User: A target lysine hydrogen-bonds to both the backbone and side chain of a serine in this 64-residue minibinder's tail. The target is a lipocalin-like domain-containing protein from Winogradskyella. What else makes up the interface?

Target: MRTSIYTLLLLLLFTSCKNENVENSKSVNESKPSEQSTETPLEGNWEMIGFYNYKDNKVIDSFRTNEGYRQVKMFNKNKVMWSKLVPTDSIEWFGYGSYTATDSTLTEQMQYGSSVMNQIIAEQKEFNYKLVVTKNTFSQIRTDDEGNAVYSENYRRIN

Starting binder: MKKKKIKVDHIDAMGKLQKNVILIIEGNRVEAYIKDEVYKLKLPKDDPTVDEINRKLRALTSPG

Predicted complex (target, then binder):
């Protein structure tokens, strides 16, 4: 009697465990792979907090942007834009385009921007970076043809 | 404070050589002219070296 009840309860528990796993969004967590596959780690708004120069893959100096310059970069699902706050009478810098990203790469197709940026885009539309990203920081690293780091823009998430 | 005007070469953020860049240096303030475009820099100390100026100028001219 006890063993038969336990066996029946185990079957109900299996159904309940399956339901709990399903309820626990085991199916929900797994049934949301499209949400994970469509989101990028870069979505949101970011402010540059530093610019690093490299030699032999080591940082040789760095600059903050808080001396009259600021740079904000914004990503949605597939679009990117950035703009620099520049001193009075300095040349404007801003750009807009499309992007894709993996956990370790950022590729941008710049479409238009400020006058200087449009001149650059006329010669080169695609910008490829190594990407280092966490929840609240990212670095985009320009490399040379041999894959050595040249400089990075380093950002903190605003929201 | 005495203004200093010099002409230098600059390797920009894309690795392109910009020739005949004019630097106007006054204390820790620098105006850089690349073609007809002006960039205003403030360095940490007075009388910055050309190398220090060029490295900061790269940060201002990088495509975001």
């Amino acid at each position: 009697m006890r063993t038969s009840i336990y066996t029946l309860l185990l079957l109900l528990l299996f159904t309940s465990c399956k339901n709990e796993n399903v309820e626990n969004s085991k199916s929900v967590n797994e049934s949301k792979p499209s949400e994970q596959s469509t989101e990028t780690p870069l979505e949101g708004n970011w402010e540059m907090i530093g610019f690093y120069n490299y030699k032999d893959n080591k940082v040789i100096d760095s600059f903050r942007t808080n001396e009259g310059y600021r740079q904000v970069k914004m990503f949605n699902k597939n679009k990117v834009m950035w703009s620099k706050l520049v001193p009075t009478d300095s040349i404007e810098w801003f750009g807009y385009g499309s992007y894709t990203a993996t956990d370790s790469t950022l590729t941008e197709q710049m479409q238009y921007g400020s006058s200087v940026m449009n001149q650059i885009i006329a010669e080169q539309k695609e910008f490829n970076y190594k990407l280092v990203v966490t929840k609240n920081t990212f670095s985009q690293i320009r490399t040379d043809d041999e894959g050595n780091a040249v400089y990075s823009e380093n950002y903190r998430r605003i929201n | 404070m005495k203004k200093k005007k010099i002409k230098v070469d600059h390797i920009d953020a894309m690795g392109k050589l910009q020739k005949n860049v004019i630097l106007i240096i006054e204390g820790n303030r620098v105006e850089a002219y690349i073609k007809d475009e002006v960039y205003k820099l403030k360095l940490p100390k007075d009388d910055p070296t050309v190398d220090e100026i060029n490295r900061k100028l790269r940060a201002l001219t990088s495509p975001g």

Advisor: Every structure and binding outcome here is computed, and none is measured. That pair is target K84 and binder S62. The binder's helix lies against target F51 and F63, one strand runs beside target I91, and a loop carrying A13 and M14 reaches target R142.

User: The first round is K42F, at a binder strand lysine that only grazes target E67. Does it weaken binding?

Advisor: No, predicted binding is about the same, so the starting sequence remains the working design. The phenylalanine rests against target P87. Binder K40 gains contacts while others, including binder K16's salt bridge, disappear, so the changes may offset each other.

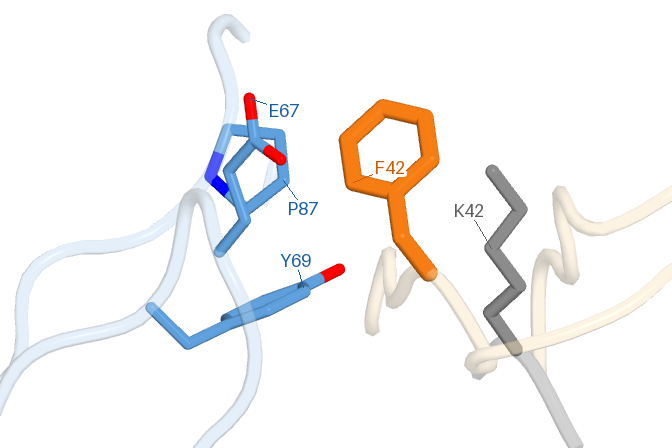
Binder K42F near target E67, Y69 and P87, with the old side chain gray, the new one orange and target residues blue. Dashes in these pictures mark polar contacts in a single prediction; the text goes by what most predictions agree on, which may be fewer bonds.

User: Binder E37, on the same strand, lies against target I91. Is the E37W variant predicted to bind more strongly?

Advisor: Yes, it appears to, and E37W enters the working design. The tryptophan keeps the I91 contact, spreads over target S115, V116 and Q119, and hydrogen-bonds to Q119. Its broad ring and NH group probably suit this partly greasy, partly polar surface. Nearby, binder V38 and Y39 lose hydrogen bonds, while binder K40's backbone drops target Y69 and bonds to T88 and D89.

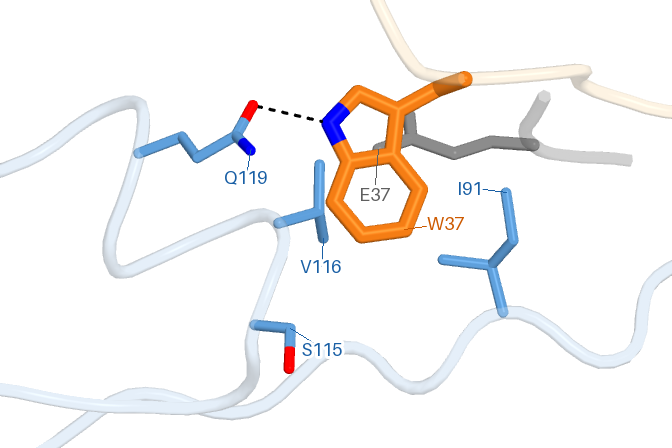
Binder E37W with target I91, S115, V116 and Q119.

User: In the binder's helix, A59 touches target F51 and F63, and its backbone bonds to target K84. How's binding affected by A59L?

Advisor: It isn't, really, in the prediction, and alanine stays. Leucine preserves those contacts and also reaches target Y69. There seems to be room for it, but little benefit in filling that room.

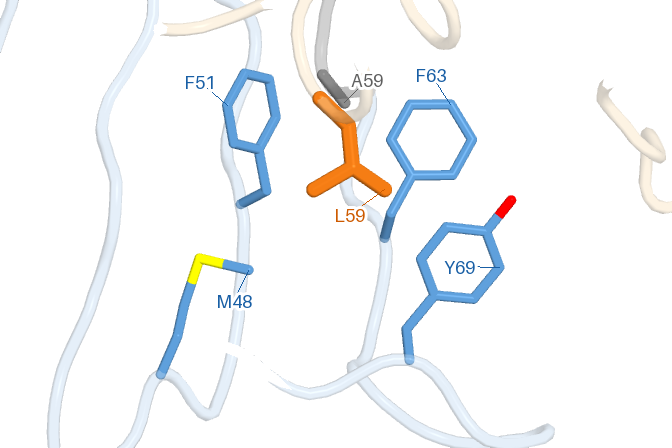
Binder A59L among target M48, F51, F63 and Y69.

User: Binder K40 leans on target D89, with its backbone bonded to target T88 and D89. Does K40R make this a weaker binder?

Advisor: No, modelled binding is essentially unchanged, and the substitution is set aside. Arginine keeps those interactions and adds a salt bridge to D89. Pairing charges means stripping water from them, which may cancel the gain.

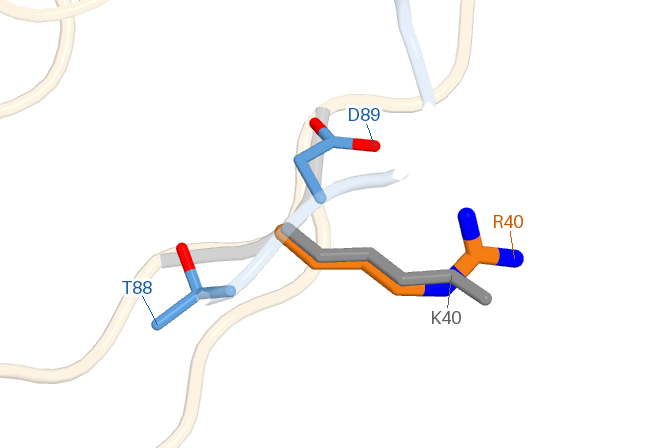
Binder K40R beside target T88 and D89.

User: On another binder strand, K16 forms a salt bridge with target E123. Is K16R expected to bind more strongly?

Advisor: No, it appears comparable, so the working design stands. Arginine retains the bridge and hydrogen-bonds to target Q124, while binder M14 picks up target F127. Either positive side chain seems able to serve E123.

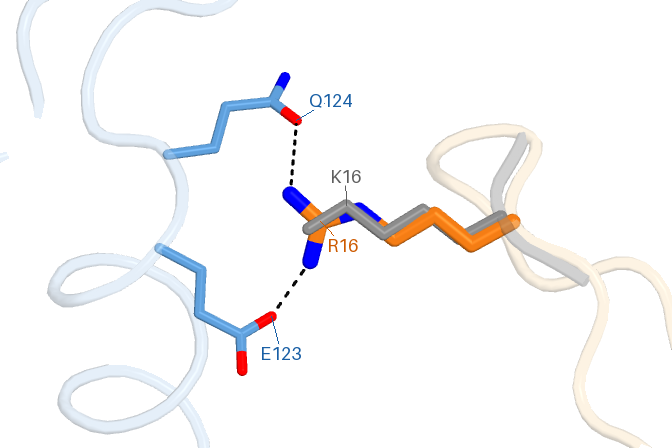
Binder K16R with target E123 and Q124.

User: What happens when K40R is paired with A59G? The binder's lysine engages target T88 and D89, and its alanine meets target F51, F63 and K84.

Advisor: Predicted binding hardly moves, and neither is kept. Arginine again bridges to D89. Glycine holds the backbone bond to K84 but loses both aromatic rings. Since K40R alone makes little difference, alanine's methyl group probably contributes little.

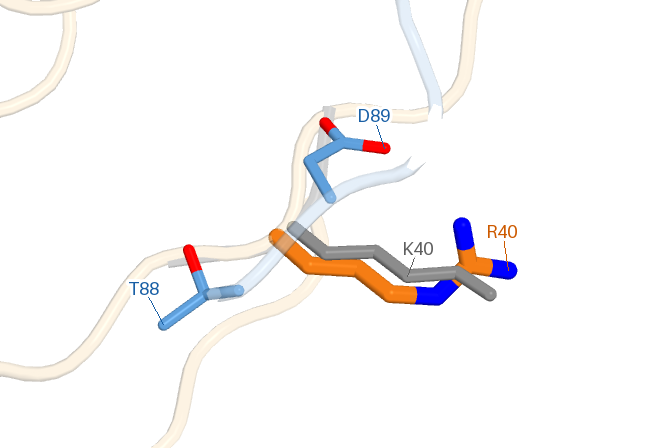
Binder K40R, from the paired substitution, beside target T88 and D89.

User: The binder's strand residue Y39 rests on target I91. Does Y39F weaken binding?

Advisor: No, computed binding is similar, and tyrosine stays. Phenylalanine touches target W93 and V116 as well as I91. The hydroxyl looks dispensable, though the added hydrophobic contact brings no clear advantage.

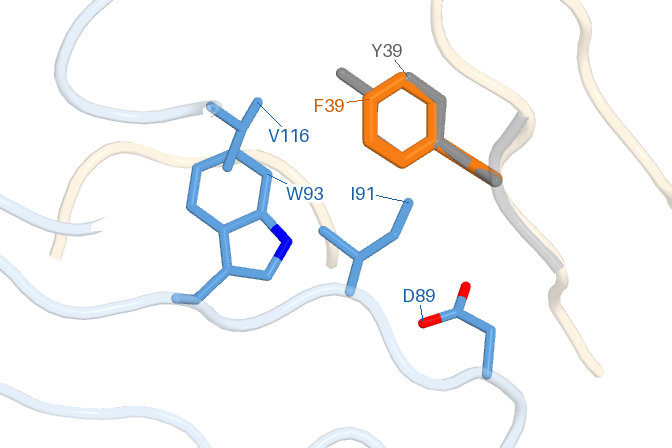
Binder Y39F with target D89, I91, W93 and V116.

User: K35, in a binder loop, also has a salt bridge to target E123. Is K35Q predicted to bind more strongly?

Advisor: No, it appears comparable and is not adopted. Glutamine makes no lasting contact with the target. The bridge may be expendable because binder K16 already pairs with the same glutamate.

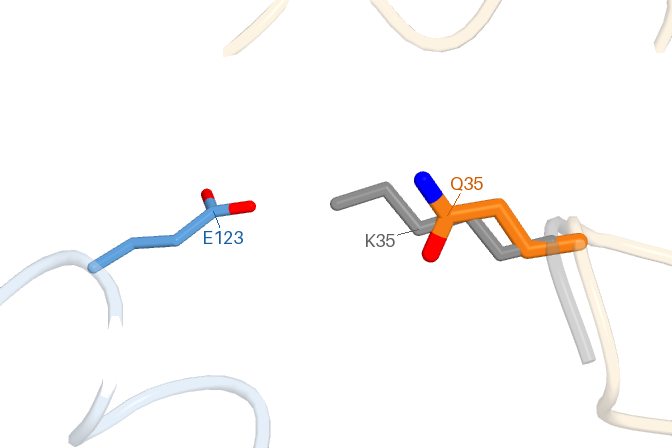
Binder K35Q near target E123.

User: Back at binder A59, against target F51 and F63, how's binding affected by A59I?

Advisor: Negatively, according to the prediction, so alanine remains. Isoleucine keeps F51 and the backbone bond to target K84, but trades F63 for target M48. Neither size nor losing F63 is a sufficient explanation, given the leucine and glycine variants. More likely, isoleucine's branch next to the backbone fits poorly where this helix meets the target.

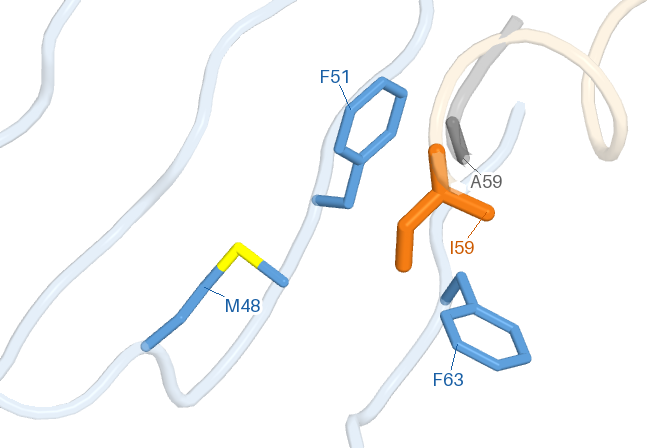
Binder A59I among target M48, F51 and F63.

User: The next round combines K16R and R58H. Binder K16 pairs with target E123, while R58 in the binder's helix lies against target F51 and Y151 and hydrogen-bonds to N53. Is this a weaker binder?

Advisor: No, predicted binding holds level, and the working design is unchanged. Histidine retains only F51. The new arginine keeps the salt bridge and adds packing and hydrogen bonds at target E123 and Q124. Either those gains compensate, or R58's other contacts matter little.

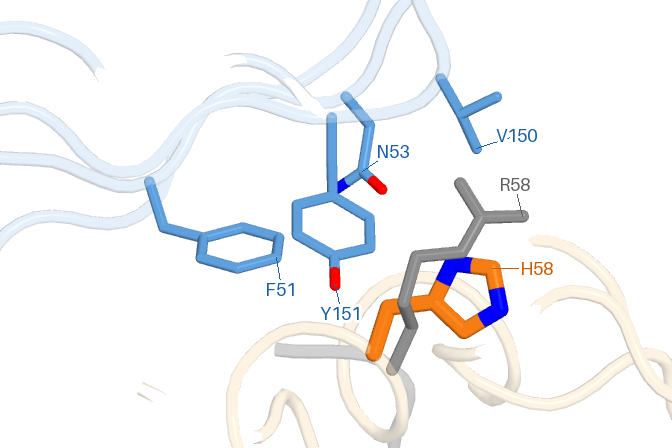
Binder R58H with target F51, N53, V150 and Y151.

User: Binder D36, in a loop, just brushes target Q119, and binder V38, on the strand, skims target D89 and I91. Is D36E with V38A predicted to bind more strongly?

Advisor: No, it appears to bind more weakly, and both are dropped. Glutamate finds no steady partner, and alanine stays at the fringe. The backbone bonds from binder K40 to target D89 and from binder L60 to target K84 vanish. Valine favors strands more than alanine does, so the strand may lose support, but the two substitutions cannot be separated here.

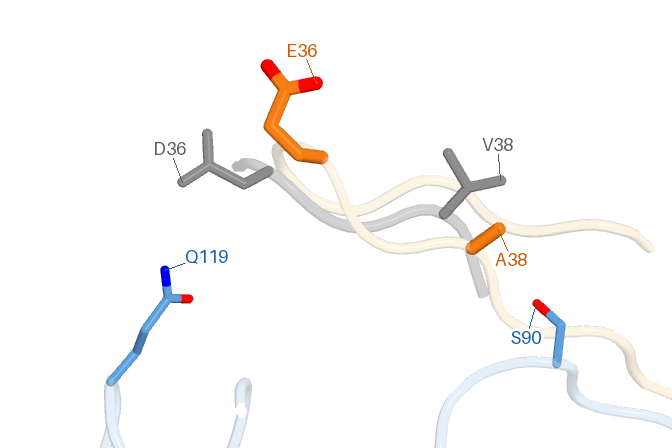
Binder D36E and V38A near target S90 and Q119.

User: How about K16R with L60Q? Binder K16 has its bridge to target E123. L60, in the binder's helix, touches target Y69 and V86 and bonds to K84 through its backbone.

Advisor: Predicted binding improves, and both join the working design. Glutamine gives up Y69, keeps V86 and K84, and hydrogen-bonds to target D89. Arginine adds packing against E123 and a bond to its backbone. Binder M14 and P63 also gain target F127 and I120, respectively. K16R alone is neutral, which suggests that glutamine's bond to the acidic loop matters, though L60Q may need the arginine alongside it.

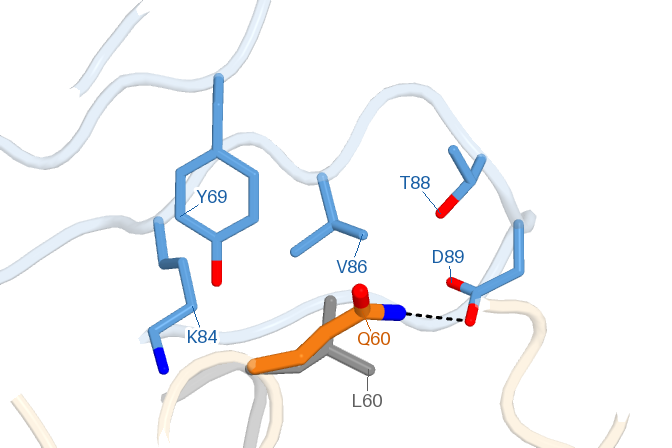
Binder L60Q with target Y69, K84, V86, T88 and D89.

User: The binder's strand residue L17 has no consistent contact with the target. Does L17K weaken binding?

Advisor: No, modelled binding is much the same, and leucine stays. Lysine finds no partner either, so this position probably lies outside the interface.

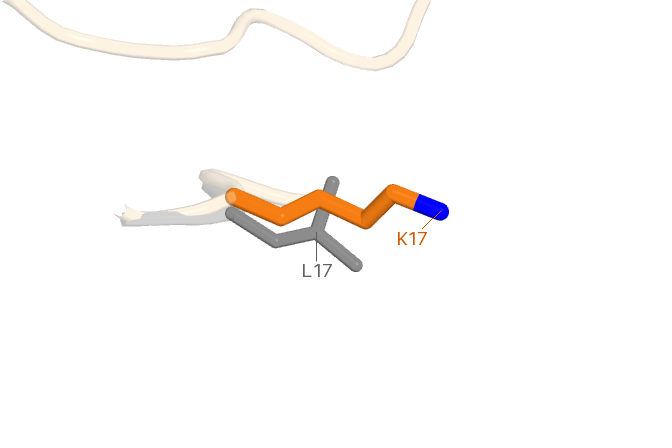
Binder L17K, with no target residue close enough to draw.

User: Binder R16 engages both the side chain and backbone of target E123, and K56 in the binder's helix rests on target F63. Is R16K with K56Q predicted to bind more strongly?

Advisor: No, it appears to bind far more weakly, so neither is carried forward. Lysine keeps only the salt bridge, and glutamine still touches F63. Binder Y39 gains target W93, but binder A13 and K40 lose backbone bonds to target Y151 and D89, and binder K35 loses its bridge. Such scattered losses suggest a shift in how the binder sits, which cannot be pinned on either substitution alone.

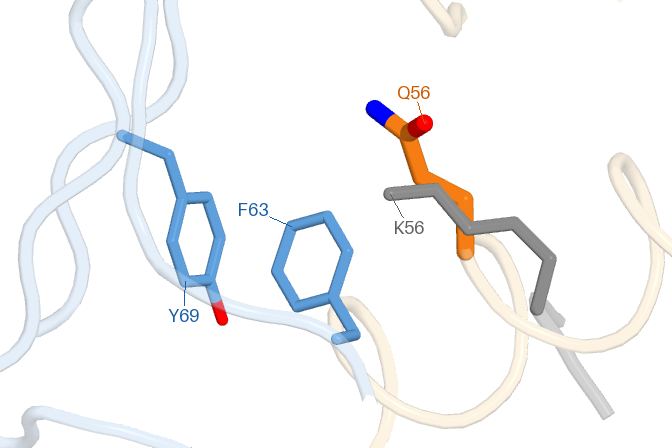
Binder K56Q near target F63 and Y69.

User: The binder's loop residue M14 nestles against target I120, Q124 and F127. How's binding affected by M14L?

Advisor: Very little, by the prediction, and methionine remains. Leucine keeps I120 and F127, loses Q124 and makes a backbone bond to target R142. Binder R16 loses its bond to the backbone of target E123. Either hydrophobic side chain seems adequate for this patch.

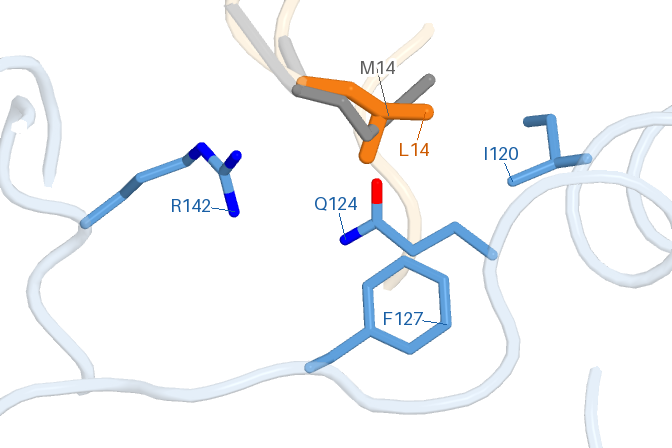
Binder M14L with target I120, Q124, F127 and R142.

User: The binder ends in G64, whose backbone hydrogen-bonds to target K73 and Q140. Does G64Y make it a weaker binder?

Advisor: Yes, it is predicted to be far weaker, and glycine stays. Tyrosine contacts target W82, E108 and M110 and hydrogen-bonds to E108. The Q140 bond survives, but the K73 bond goes, as do binder A59's bond to target K84 and binder S62's contact with target Y151. Accommodating the ring probably displaces the tail, at a cost the new contacts cannot repay.

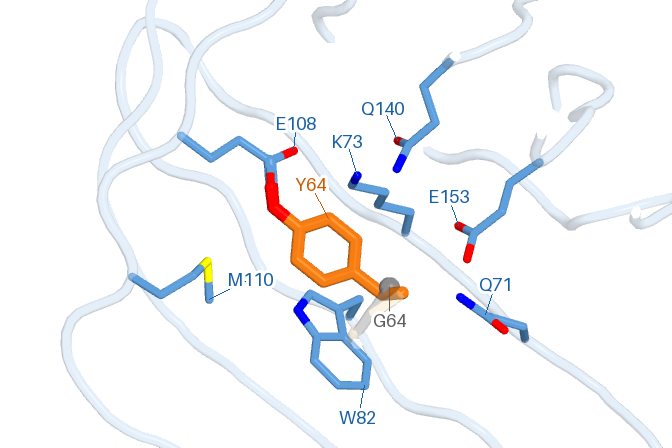
Binder G64Y among target Q71, K73, W82, E108, M110, Q140 and E153.

User: Binder Q60 touches target V86 and hydrogen-bonds to target D89 and K84. Is Q60E expected to bind more strongly?

Advisor: No, it appears weaker, so glutamine is retained. Glutamate keeps only the backbone bond to K84. Binder K56 gains target Y69, but other contacts with target E123 and F63 are lost. Glutamate has nearly glutamine's shape, so the likely problem is chemical: its side chain cannot donate a hydrogen bond to D89 and would repel it.

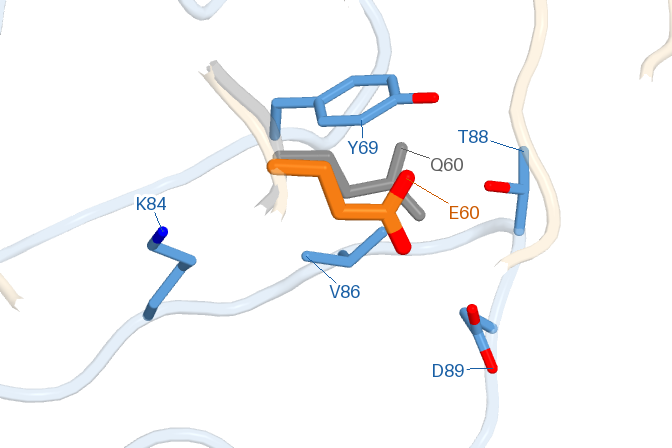
Binder Q60E with target Y69, K84, V86, T88 and D89.

User: G15, on a binder strand, makes only glancing contact with target R142. What does G15Q do to binding?

Advisor: Predicted binding falls sharply, and glycine stays. The variant cannot be placed reliably on the target, so there are no contacts to explain the result. The position may need glycine's small size or its unusual backbone freedom.

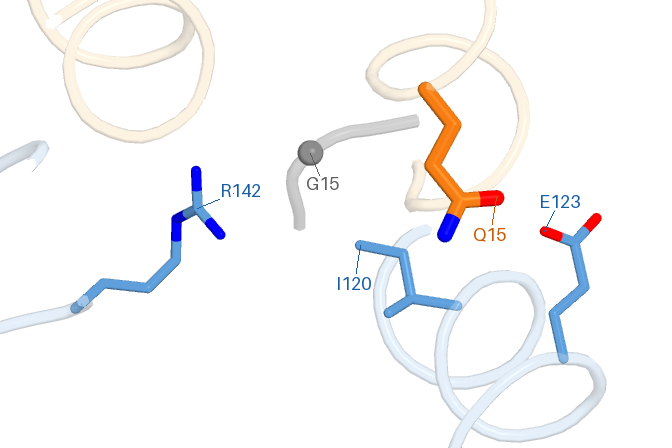
Binder G15Q laid onto the working design's pose, near target I120, E123 and R142.

User: Which design comes out best overall?

Advisor: The one carrying K16R, E37W and L60Q. It is predicted to bind far better than the start, with a confidently modelled interface.

Final binder: MKKKKIKVDHIDAMGRLQKNVILIIEGNRVEAYIKDWVYKLKLPKDDPTVDEINRKLRAQTSPG

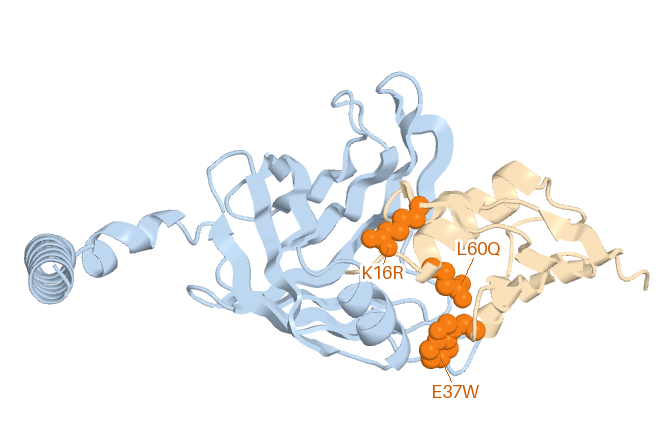
The whole final complex, with the target pale blue, the binder pale orange and the side chains that differ from the start as orange spheres.

User: So what does this target want from a binder?

Advisor: The predictions favor tryptophan at binder position 37, covering target I91, S115, V116 and Q119. They also favor a neutral hydrogen-bond donor, glutamine, at binder position 60 facing target D89, together with arginine at 16 against target E123. Binder K56 is best kept alongside that arginine.

The rest of the modelled interface relies on the binder's helix lying against target F51 and F63, its K40 backbone meeting target T88 and D89, and its S62, P63 and G64 tail, which bonds to target K73, K84, Q140 and E153. Binder position 14 accepts methionine or leucine, and 39 accepts tyrosine or phenylalanine.

The predictions favor keeping glycine at binder positions 15 and 64, and avoiding isoleucine at 59, a negative charge at 60, and D36E combined with V38A. An extra salt bridge or hydrophobic contact often brings no predicted gain, and added bulk can be costly where it disturbs existing backbone hydrogen bonds.